Biochemist: The target is a Mucilaginibacter protein containing a T6SS immunity protein Tdi1 C-terminal domain: MDYYLDELIINLNGINAAGLMDTWLWLIKDFKEILMISKLGDLFFIGYDDCIYWLATDMCDLSKVADDKQEFYSFLNDDEKVDNWFMPQLLKELEDACIYLGDHQVYSYKKMPVLGGEYTVNNLKPVDVKIHFEFIGIIGEQIKDLPNGTNVKIKIVD

The starting design is a 63-residue minibinder: QISDKDVFFIEFTKEEYEYFKDAIIDMNGGKEPDPDNRVAIEVEKLNPKVKTRKEMKDYLNGR

Computed backbone of the complex, before any changes:
């Protein structure tokens, strides 16, 4: 099934991107500009080396995915890469369940997959894109060095 | 089950809790945190680091 890019990403028109990645500076060192934000709340950005990087917020993982914009856009013809980056079937399931994004919202996991949450409609809801990135960046920084199988809880402190 | 001594705590300030309240409650299984000084939420194990969403889905389905 063919997917158009605009069905996979959010509209950035009118977005206030200032401070969007402030809680991710422990991981993102070479951020020049946003390329796109997926409906599932991942960031694709351009580094000062012209490379394209993928911040996968479900795993709190940063990886290089292309050497430049042209190469990245050519990869959008690869169904396996599109499935991996954008999960179009999960987006279809969300829409079939009548769960829609408003302006500058992304589908954000209630419980992150890196913390045991599932890739299911019941574990996703629309969240303001700024809240989404700010929240997950705070969590990601605290868990980045934990061994697999660590049990975690939330604590509210002064 | 698992005692508090074997648990890592993800910390939020009270200001952060008020700002992220809905997200924190969702992560806590829909329950508001204990107001006294600690959140007792569902204890989760971190999944292994995997490189693709297919690998993560396969891991979650296979456990």
């Amino acid at each position: 099934m063919d997917y158009y890019l605009d069905e996979l990403i959010i509209n950035l028109n009118g977005i206030n991107a200032a401070g969007l990645m402030d809680t991710w500076l422990w991981l993102i060192k070479d951020f020049k500009e946003i390329l796109m934000i997926s409906k599932l709340g991942d960031l694709f950005f351009i580094g000062y080396d012209d490379c394209i990087y993928w911040l996968a917020t479900d795993m709190c993982d940063l990886s290089k995915v292309a050497d430049d914009k042209q190469e990245f856009y050519s990869f959008l013809n690869d169904d396996e890469k599109v499935d991996n980056w954008f999960m179009p079937q999960l987006l279809k399931e969300l829409e079939d369940a009548c769960i829609y994004l408003g302006d500058h919202q992304v589908y954000s996991y209630k419980k992150m997959p890196v913390l045991g949450g599932e890739y299911t409609v019941n574990n996703l809801k629309p969240v303001d894109v700024k809240i989404h990135f700010e929240f997950i960046g705070i969590i990601g920084e605290q868990i980045k060095d934990l061994p697999n199988g660590t049990n975690v809880k939330i604590k509210i402190v002064d | 089950q698992i005692s508090d001594k074997d648990v890592f705590f993800i910390e939020f300030t009270k200001e952060e809790y008020e700002y992220f309240k809905d997200a924190i409650i969702d992560m806590n299984g829909g329950k508001e945190p204990d107001p006294d000084n600690r959140v007792a939420i569902e204890v989760e194990k971190l999944n292994p680091k995997v490189k693709t969403r297919k690998e993560m889905k396969d891991y979650l389905n296979g456990r």

Where do they meet?

Structural biologist: The binder's first strand pairs with target residues 151–157. Its first helix covers target Phe135 and its neighbours, and its second reaches target Asp42, Asp58 and Tyr119. All structures and effects on binding here are computed, not measured.

Biochemist: Binder Phe12 contacts target Phe135, Ile138, Ile139 and Ile154, Ala40 grazes target Lys153, and Leu46 meets target Val114 and Leu115. With p.Phe12Arg, p.Ala40Thr and p.Leu46Arg, which way would binding move?

Structural biologist: Sharply downward, by prediction. Arg12 leaves that hydrophobic patch, Thr40 stays peripheral, and Arg46 shifts to target Gly116. The patch probably disfavors charge, though no mutation is isolated.

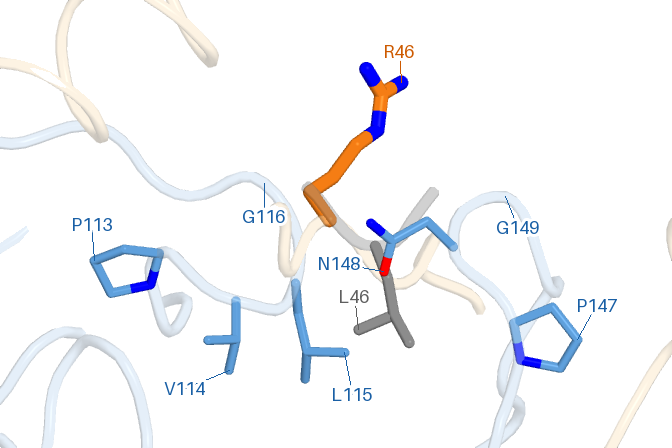
Binder p.Leu46Arg near target Val114 and Gly116, with the old side chain gray, the new orange and target residues blue. Each close-up shows one of several predicted models, with close polar atoms joined by dashes; only those that persist from model to model count as bonds in the text.

Biochemist: After p.Ala40Val alone, at that glancing contact with target Lys153, does binding go down?

Structural biologist: No, predicted binding stays level. Valine rests against the lysine, but other hydrophobic contacts lapse, perhaps cancelling the gain. The start remains the working design.

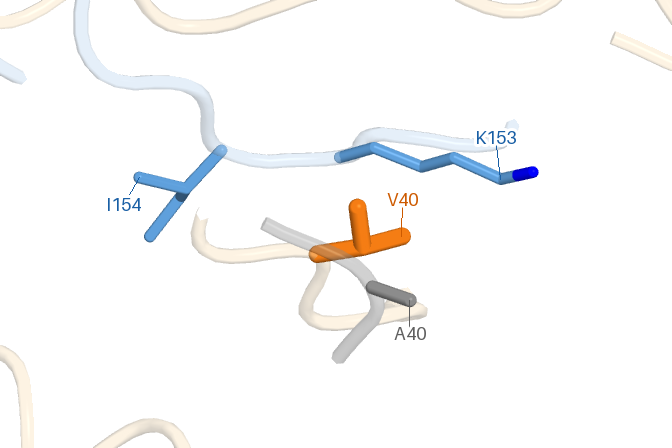
Binder p.Ala40Val beside target Lys153 and Ile154.

Biochemist: How does p.Leu46Glu look, replacing the leucine against target Val114, Leu115 and Leu146?

Structural biologist: Unremarkable, with modelled binding unchanged, so it is not kept. Glu46 touches target Gly116 and makes a backbone hydrogen bond with target Val114. This loop apparently can spare the leucine.

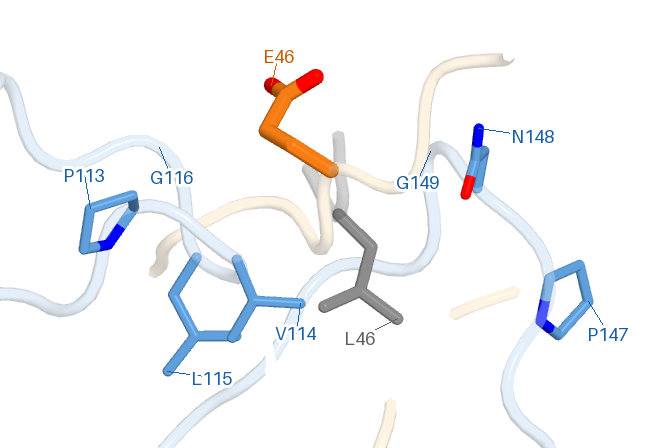
Binder p.Leu46Glu near target Val114, Leu115 and Gly116.

Biochemist: Binder Met27 contacts target Phe135, Ile139 and Ile154, and Lys49 skims target Asn148. Changing these and the same leucine, where would p.Met27Pro, p.Leu46Tyr and p.Lys49Arg take binding?

Structural biologist: Far downward, the predictions say. Pro27 and Arg49 hold no lasting contact, and Tyr46 moves to target Met59. Proline may both vacate the patch and distort the helix.

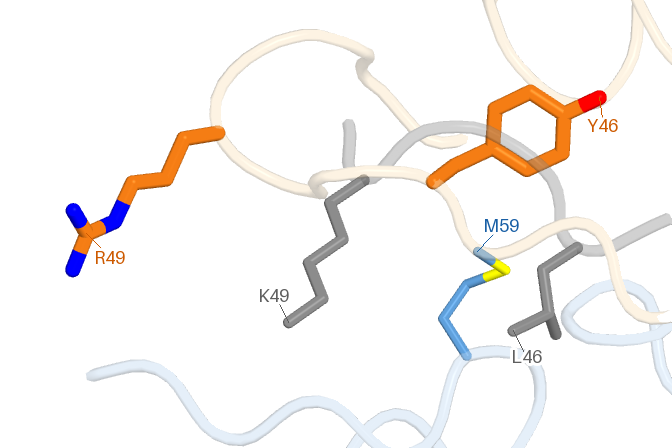
Binder p.Leu46Tyr and p.Lys49Arg with target Met59, the old binder overlaid on the new pose.

Biochemist: Binder Ala40 grazes target Lys153, Ile41 touches target Ile154, and Glu44 salt-bridges target Lys111. Does binding fall after p.Ala40Val, p.Ile41Met and p.Glu44Gln?

Structural biologist: No, it is predicted to rise, and this becomes the working design. Val40 pairs backbones with target Ile154, Met41 makes only light contact, and Gln44 hydrogen-bonds to target Asn151. Since valine alone is neutral, the gain seems to need at least one companion.

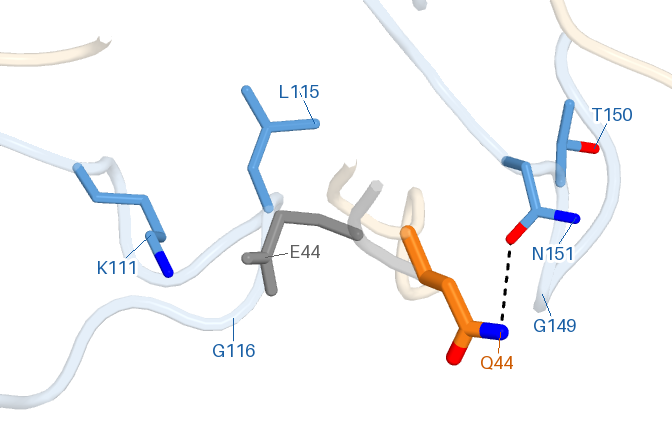
Binder p.Glu44Gln near target Lys111, Gly149 and Asn151.

Biochemist: Binder Ile10 contacts target Ile139 and Ile143, Tyr17 target Ile156, and Glu42 target Lys153, while Arg53 bridges target Asp42 and Asp58. How do p.Ile10Gln, p.Tyr17Leu, p.Glu42Trp and p.Arg53Val look?

Structural biologist: Very poor; predicted binding deteriorates greatly. The binder cannot be placed reliably, so its new contacts are unknown. Losing arginine's salt bridges and making position 10 polar are plausible causes.

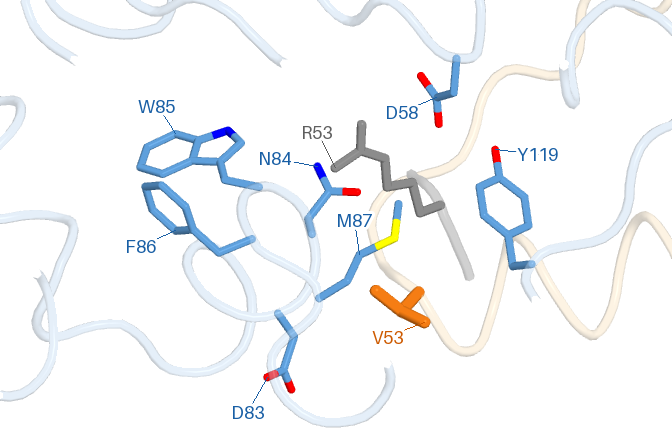
Binder p.Arg53Val with target Asp58, Asn84 and Trp85.

Biochemist: Binder Asp6 only brushes target Asn151. If the working design acquires p.Asp6His, where does binding go?

Structural biologist: Probably nowhere; the prediction is flat, and aspartate stays. Histidine is equally peripheral, which may explain the indifference.

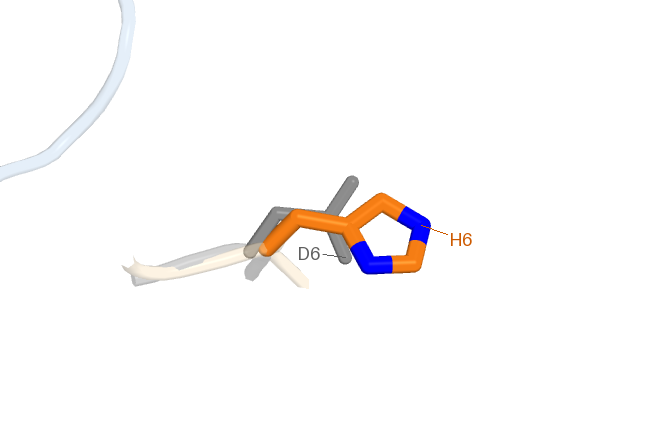
Binder p.Asp6His, with no target residue close enough to draw.

Biochemist: Binder Asn47 hydrogen-bonds with target Leu146 and Asn148. Does p.Asn47Leu lower binding?

Structural biologist: No, computed binding holds level, and the mutation is left behind. Leu47 gains contact and a backbone bond with target Val114, perhaps offsetting the lost bonds.

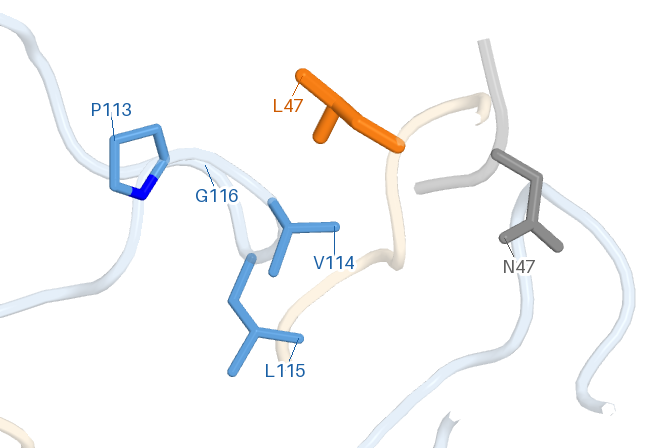
Binder p.Asn47Leu near target Pro113 and Val114, the old binder overlaid on the new pose.

Biochemist: Binder Val7 and Glu42 touch target Lys153, Tyr19 hydrogen-bonds to target Glu134, and Ala23 meets target Phe135. How do p.Val7Ala, p.Tyr19Lys, p.Ala23Leu and p.Glu42Gln look?

Structural biologist: Promising: predicted binding improves, and all four carry forward. Ala7 keeps valine's contacts, Lys19 salt-bridges target Glu134, and Leu23 extends to target Val127. Gln42 hydrogen-bonds with target Leu115, Gly116, Gly149 and Asn151. Charge pairing, fuller packing and hydrogen bonding could each contribute.

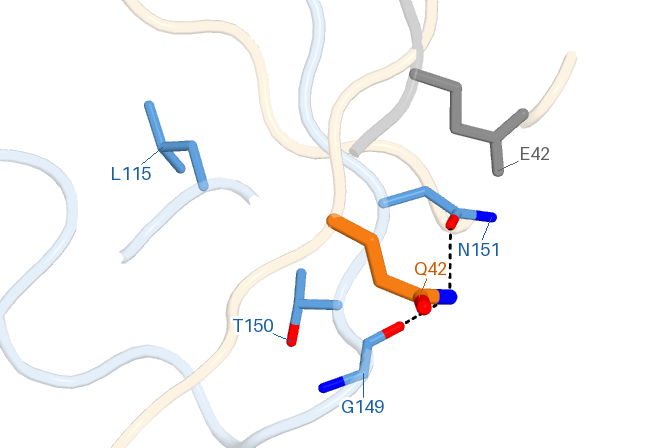
Binder p.Glu42Gln near target Leu115, Gly149 and Asn151, the old binder overlaid on the new pose.

Biochemist: Binder Phe12 fills the hydrophobic patch, Tyr17 touches target Ile156, Gln44 bonds to target Val114, and Arg53 holds both target aspartates. Where would p.Phe12Lys, p.Tyr17Thr, p.Gln44Leu and p.Arg53Glu send binding?

Structural biologist: Steeply downward, as modelled. Thr17 and Leu44 preserve their contacts, but Lys12 retains only backbone bonds, and Glu53 trades the salt bridges for a like charge near target Asp83. Those two are the likeliest causes.

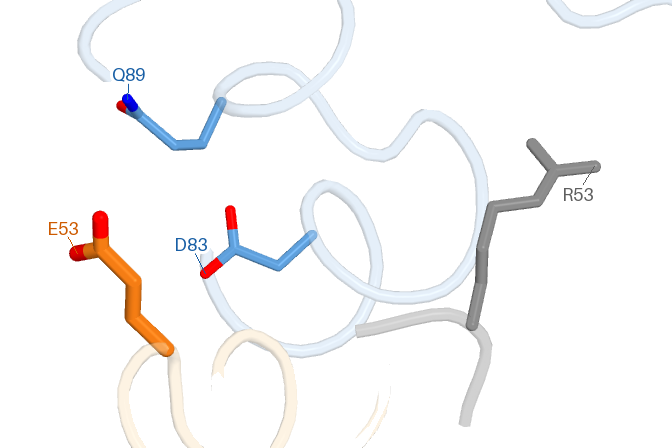
Binder p.Arg53Glu near target Asp83 and Gln89, the old binder overlaid on the new pose.

Biochemist: Binder Glu11 and Lys14 salt-bridge target Lys155 and Asp158 respectively, and Glu16 skims target Ile138. Does binding drop after p.Glu11Asp, p.Lys14Tyr and p.Glu16Asp?

Structural biologist: Yes, it is expected to drop. Both bridges disappear, probably because Asp11 is too short and Tyr14, now against target Ile156, is uncharged. Asp16 has no stable partner.

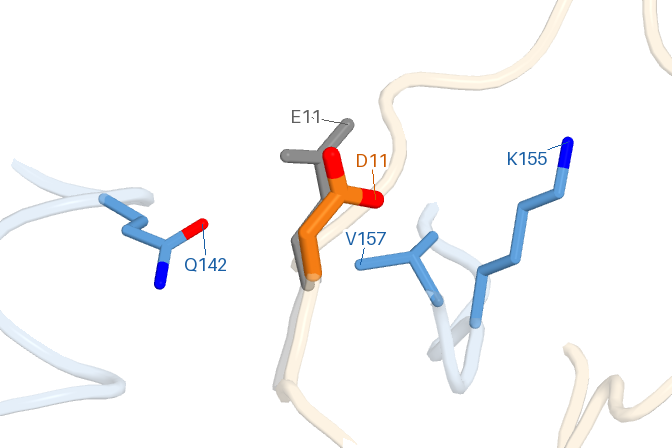
Binder p.Glu11Asp beside target Gln142, Lys155 and Val157.

Biochemist: Binder Phe8 touches target Gln142, Ile24 target Ile154, Met41 target Leu115 and Val152, and Met56 target Tyr119. How do p.Phe8Asn, p.Ile24Leu, p.Met41Trp and p.Met56Trp look?

Structural biologist: Very poor; computed binding falls a long way. Trp56 adds target Pro113 and Val114, but the other three lose the contacts you name. Bulky Trp41 may displace the second strand, as its backbone bond switches from target Val152 to Ile154.

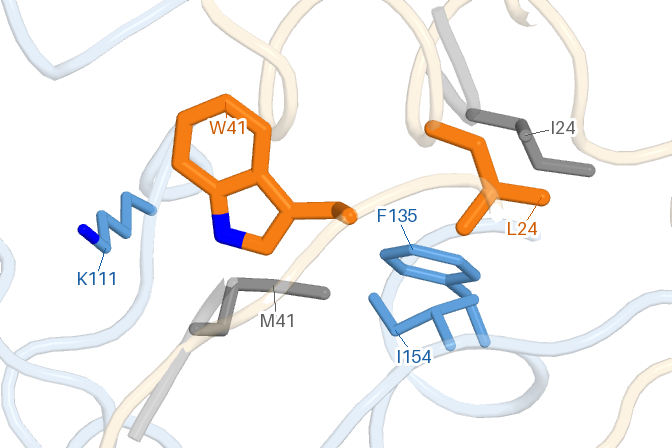
Binder p.Met41Trp and p.Ile24Leu with target Lys111, Phe135 and Ile154, the old binder overlaid on the new pose.

Biochemist: Binder Glu11 pairs with target Lys155, Tyr17 meets target Ile156, and Met27 sits in the hydrophobic patch. Which way would p.Glu11Leu, p.Tyr17Phe and p.Met27Gln move binding?

Structural biologist: Downward, by prediction. Phe17 keeps its contact, Leu11 loses the salt bridge, and Gln27 leaves target Ile139 and Ile154 to bond with the backbone of target Lys110 and Met112. Those bonds apparently cannot repay the losses.

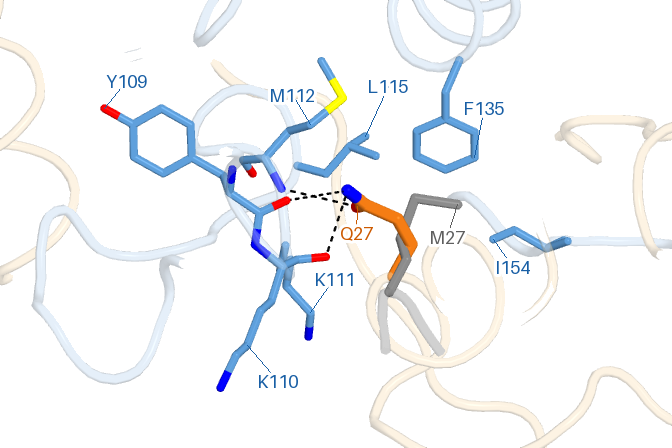
Binder p.Met27Gln near target Lys110, Met112 and Phe135.

Biochemist: Binder Thr13 brushes target Ile156, Val40 contacts target Asn151 and Lys153, and Arg63 bonds to the backbone of target Gly116. Does binding decline with p.Thr13Ile, p.Val40Trp and p.Arg63His?

Structural biologist: Yes, modelled binding declines. Ile13 and Trp40 find no new partners, while His63 and binder Gln42 both lose bonds to target Gly116, possibly loosening the hold on that loop.

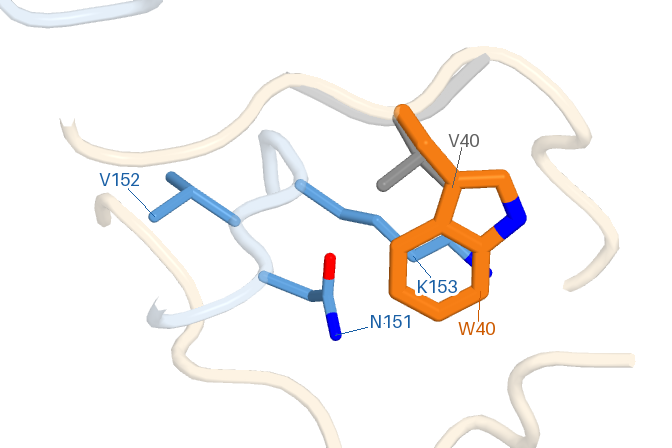
Binder p.Val40Trp beside target Asn151, Val152 and Lys153.

Biochemist: Binder Phe8 lies against target Gln142, Phe12 occupies the patch, and Asn61 bonds to target Tyr119. How do p.Phe8Ile, p.Phe12Met and p.Asn61Lys look?

Structural biologist: Poor; predicted binding deteriorates. Ile8 and Lys61 lose those partners, and Met12 stays in the patch but misses target Ile138. Aromatic rings may cover these surfaces better.

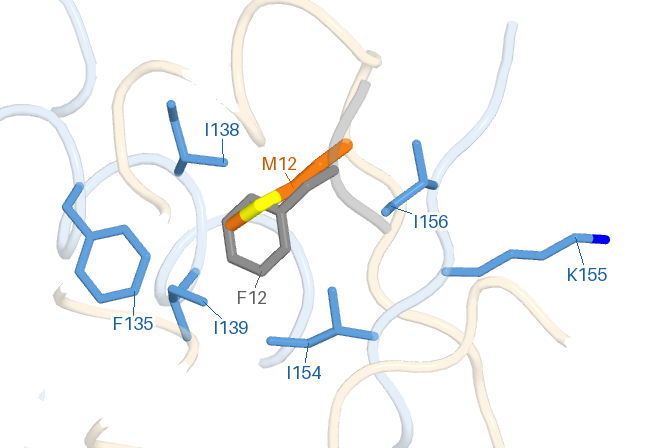
Binder p.Phe12Met among target Phe135, Ile138, Ile139 and Ile154.

Biochemist: Binder Asn28 and Pro33 touch target Ile154, while binder Gln42 and Arg63 bond to target Gly116. Where would binding go with p.Asn28Ser, p.Pro33Glu, p.Gln42Lys and p.Arg63Leu?

Structural biologist: Downward is the expectation. Ser28 hardly reaches the target, Glu33 and Leu63 disengage, and Lys42 keeps only part of glutamine's hydrogen bonding. Several small losses probably add up.

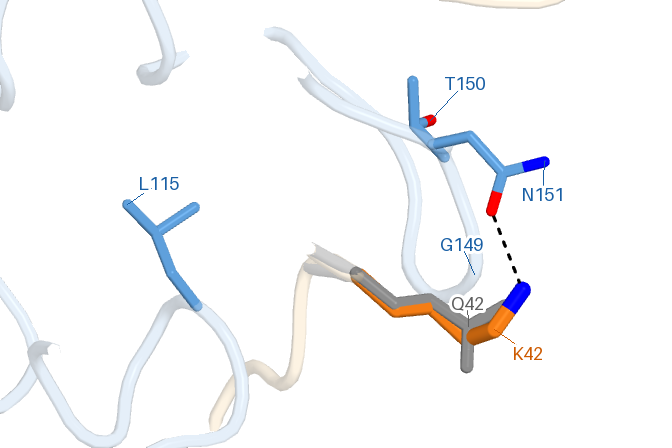
Binder p.Gln42Lys near target Leu115, Gly149 and Asn151.

Biochemist: Binder Ile10 nestles among target Ile139, Ile143 and Val152, Leu23 reaches target Val127, and Gln42 has its hydrogen-bond network. Do p.Ile10Trp, p.Leu23Ile and p.Gln42Glu reduce binding?

Structural biologist: Yes, greatly, in the prediction. Trp10 turns toward target Ile138 and Gln142, perhaps too large for isoleucine's place. Ile23 loses target Val127, and Glu42 swaps the network for a salt bridge to target Lys153.

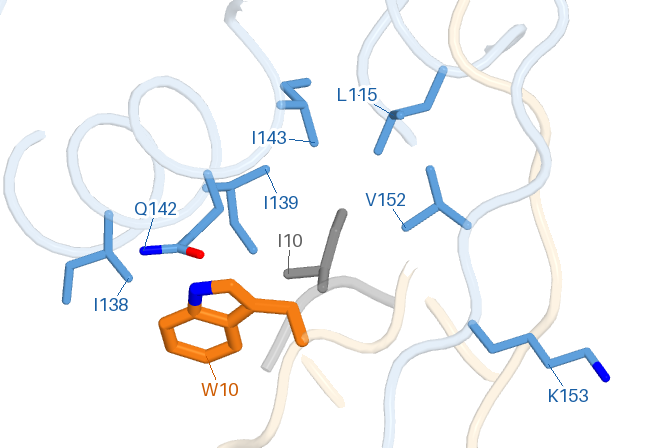
Binder p.Ile10Trp with target Ile138, Ile139, Gln142 and Ile143.

Biochemist: Binder Lys49 has no persistent target contact. How does p.Lys49Asp look?

Structural biologist: Poor; computed binding weakens. Asp49 has no partner either. Binder Gln42 loses its bond to target Gly116, but the contacts offer no clear explanation.

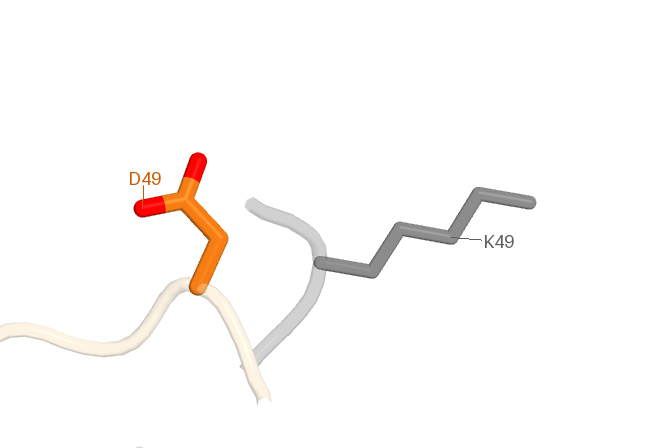
Binder p.Lys49Asp, the old binder overlaid on the new pose, with no target residue close enough to draw.

Biochemist: Binder Val39 lightly touches target Val152 and Lys153. With p.Val39Ile, which way would binding move?

Structural biologist: Upward, by prediction, and the mutation is kept. Ile39 itself still only grazes the target, but binder Ile2 and Arg38 gain contacts with target Lys153, and binder Phe9 with target Ile154. The benefit may be indirect.

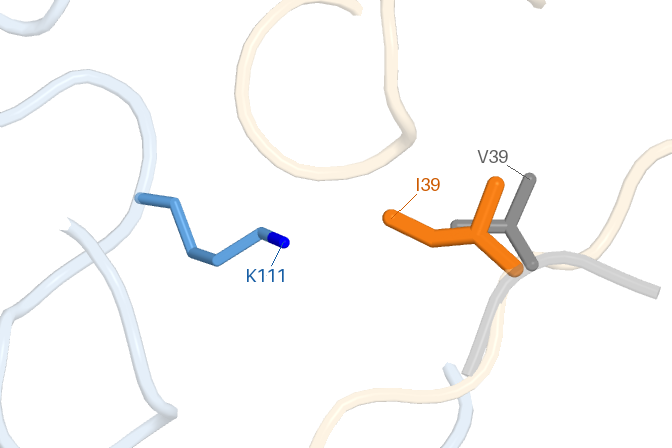
Binder p.Val39Ile near target Lys111.

Biochemist: Which design is best overall?

Structural biologist: That one, predicted to bind far better than the start. It carries p.Val7Ala, p.Tyr19Lys, p.Ala23Leu, p.Val39Ile, p.Ala40Val, p.Ile41Met, p.Glu42Gln and p.Glu44Gln, and its interface is confidently modelled: QISDKDAFFIEFTKEEYEKFKDLIIDMNGGKEPDPDNRIVMQVQKLNPKVKTRKEMKDYLNGR

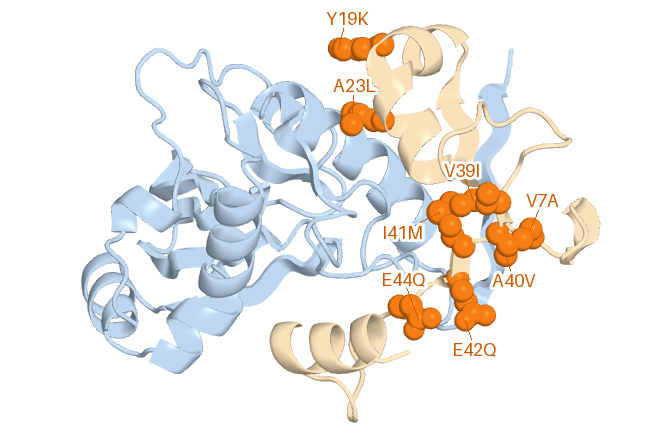
The whole final complex, with the target pale blue, the binder pale orange and side chains that differ from the start as orange spheres.

Biochemist: What does this target want from a binder?

Structural biologist: The predictions favor a strand paired with target residues 151–157, with fitted hydrophobic side chains covering the surface around target Phe135, Ile139 and Ile154. Binder Ile10, Phe12, Phe20, Leu23, Ile24 and Met27 supply these, with Phe8 and Met41 alongside.

Around that core, they favor complementary charges: binder Arg53 for target Asp42 and Asp58, Glu11 for target Lys155, Lys14 for target Asp158, and Lys19 for target Glu134. Neutral, hydrogen-bonding glutamine suits binder position 42.

Binder positions 6, 46 and 47 each tolerate a substitution. The predictions disfavor aspartate at 49, and designs with charge at 12, glutamine at 10 or 27, proline at 27, tryptophan at 10 or 41, or no arginine at 53. Except for position 49, those warnings are inferences from mutations made in groups.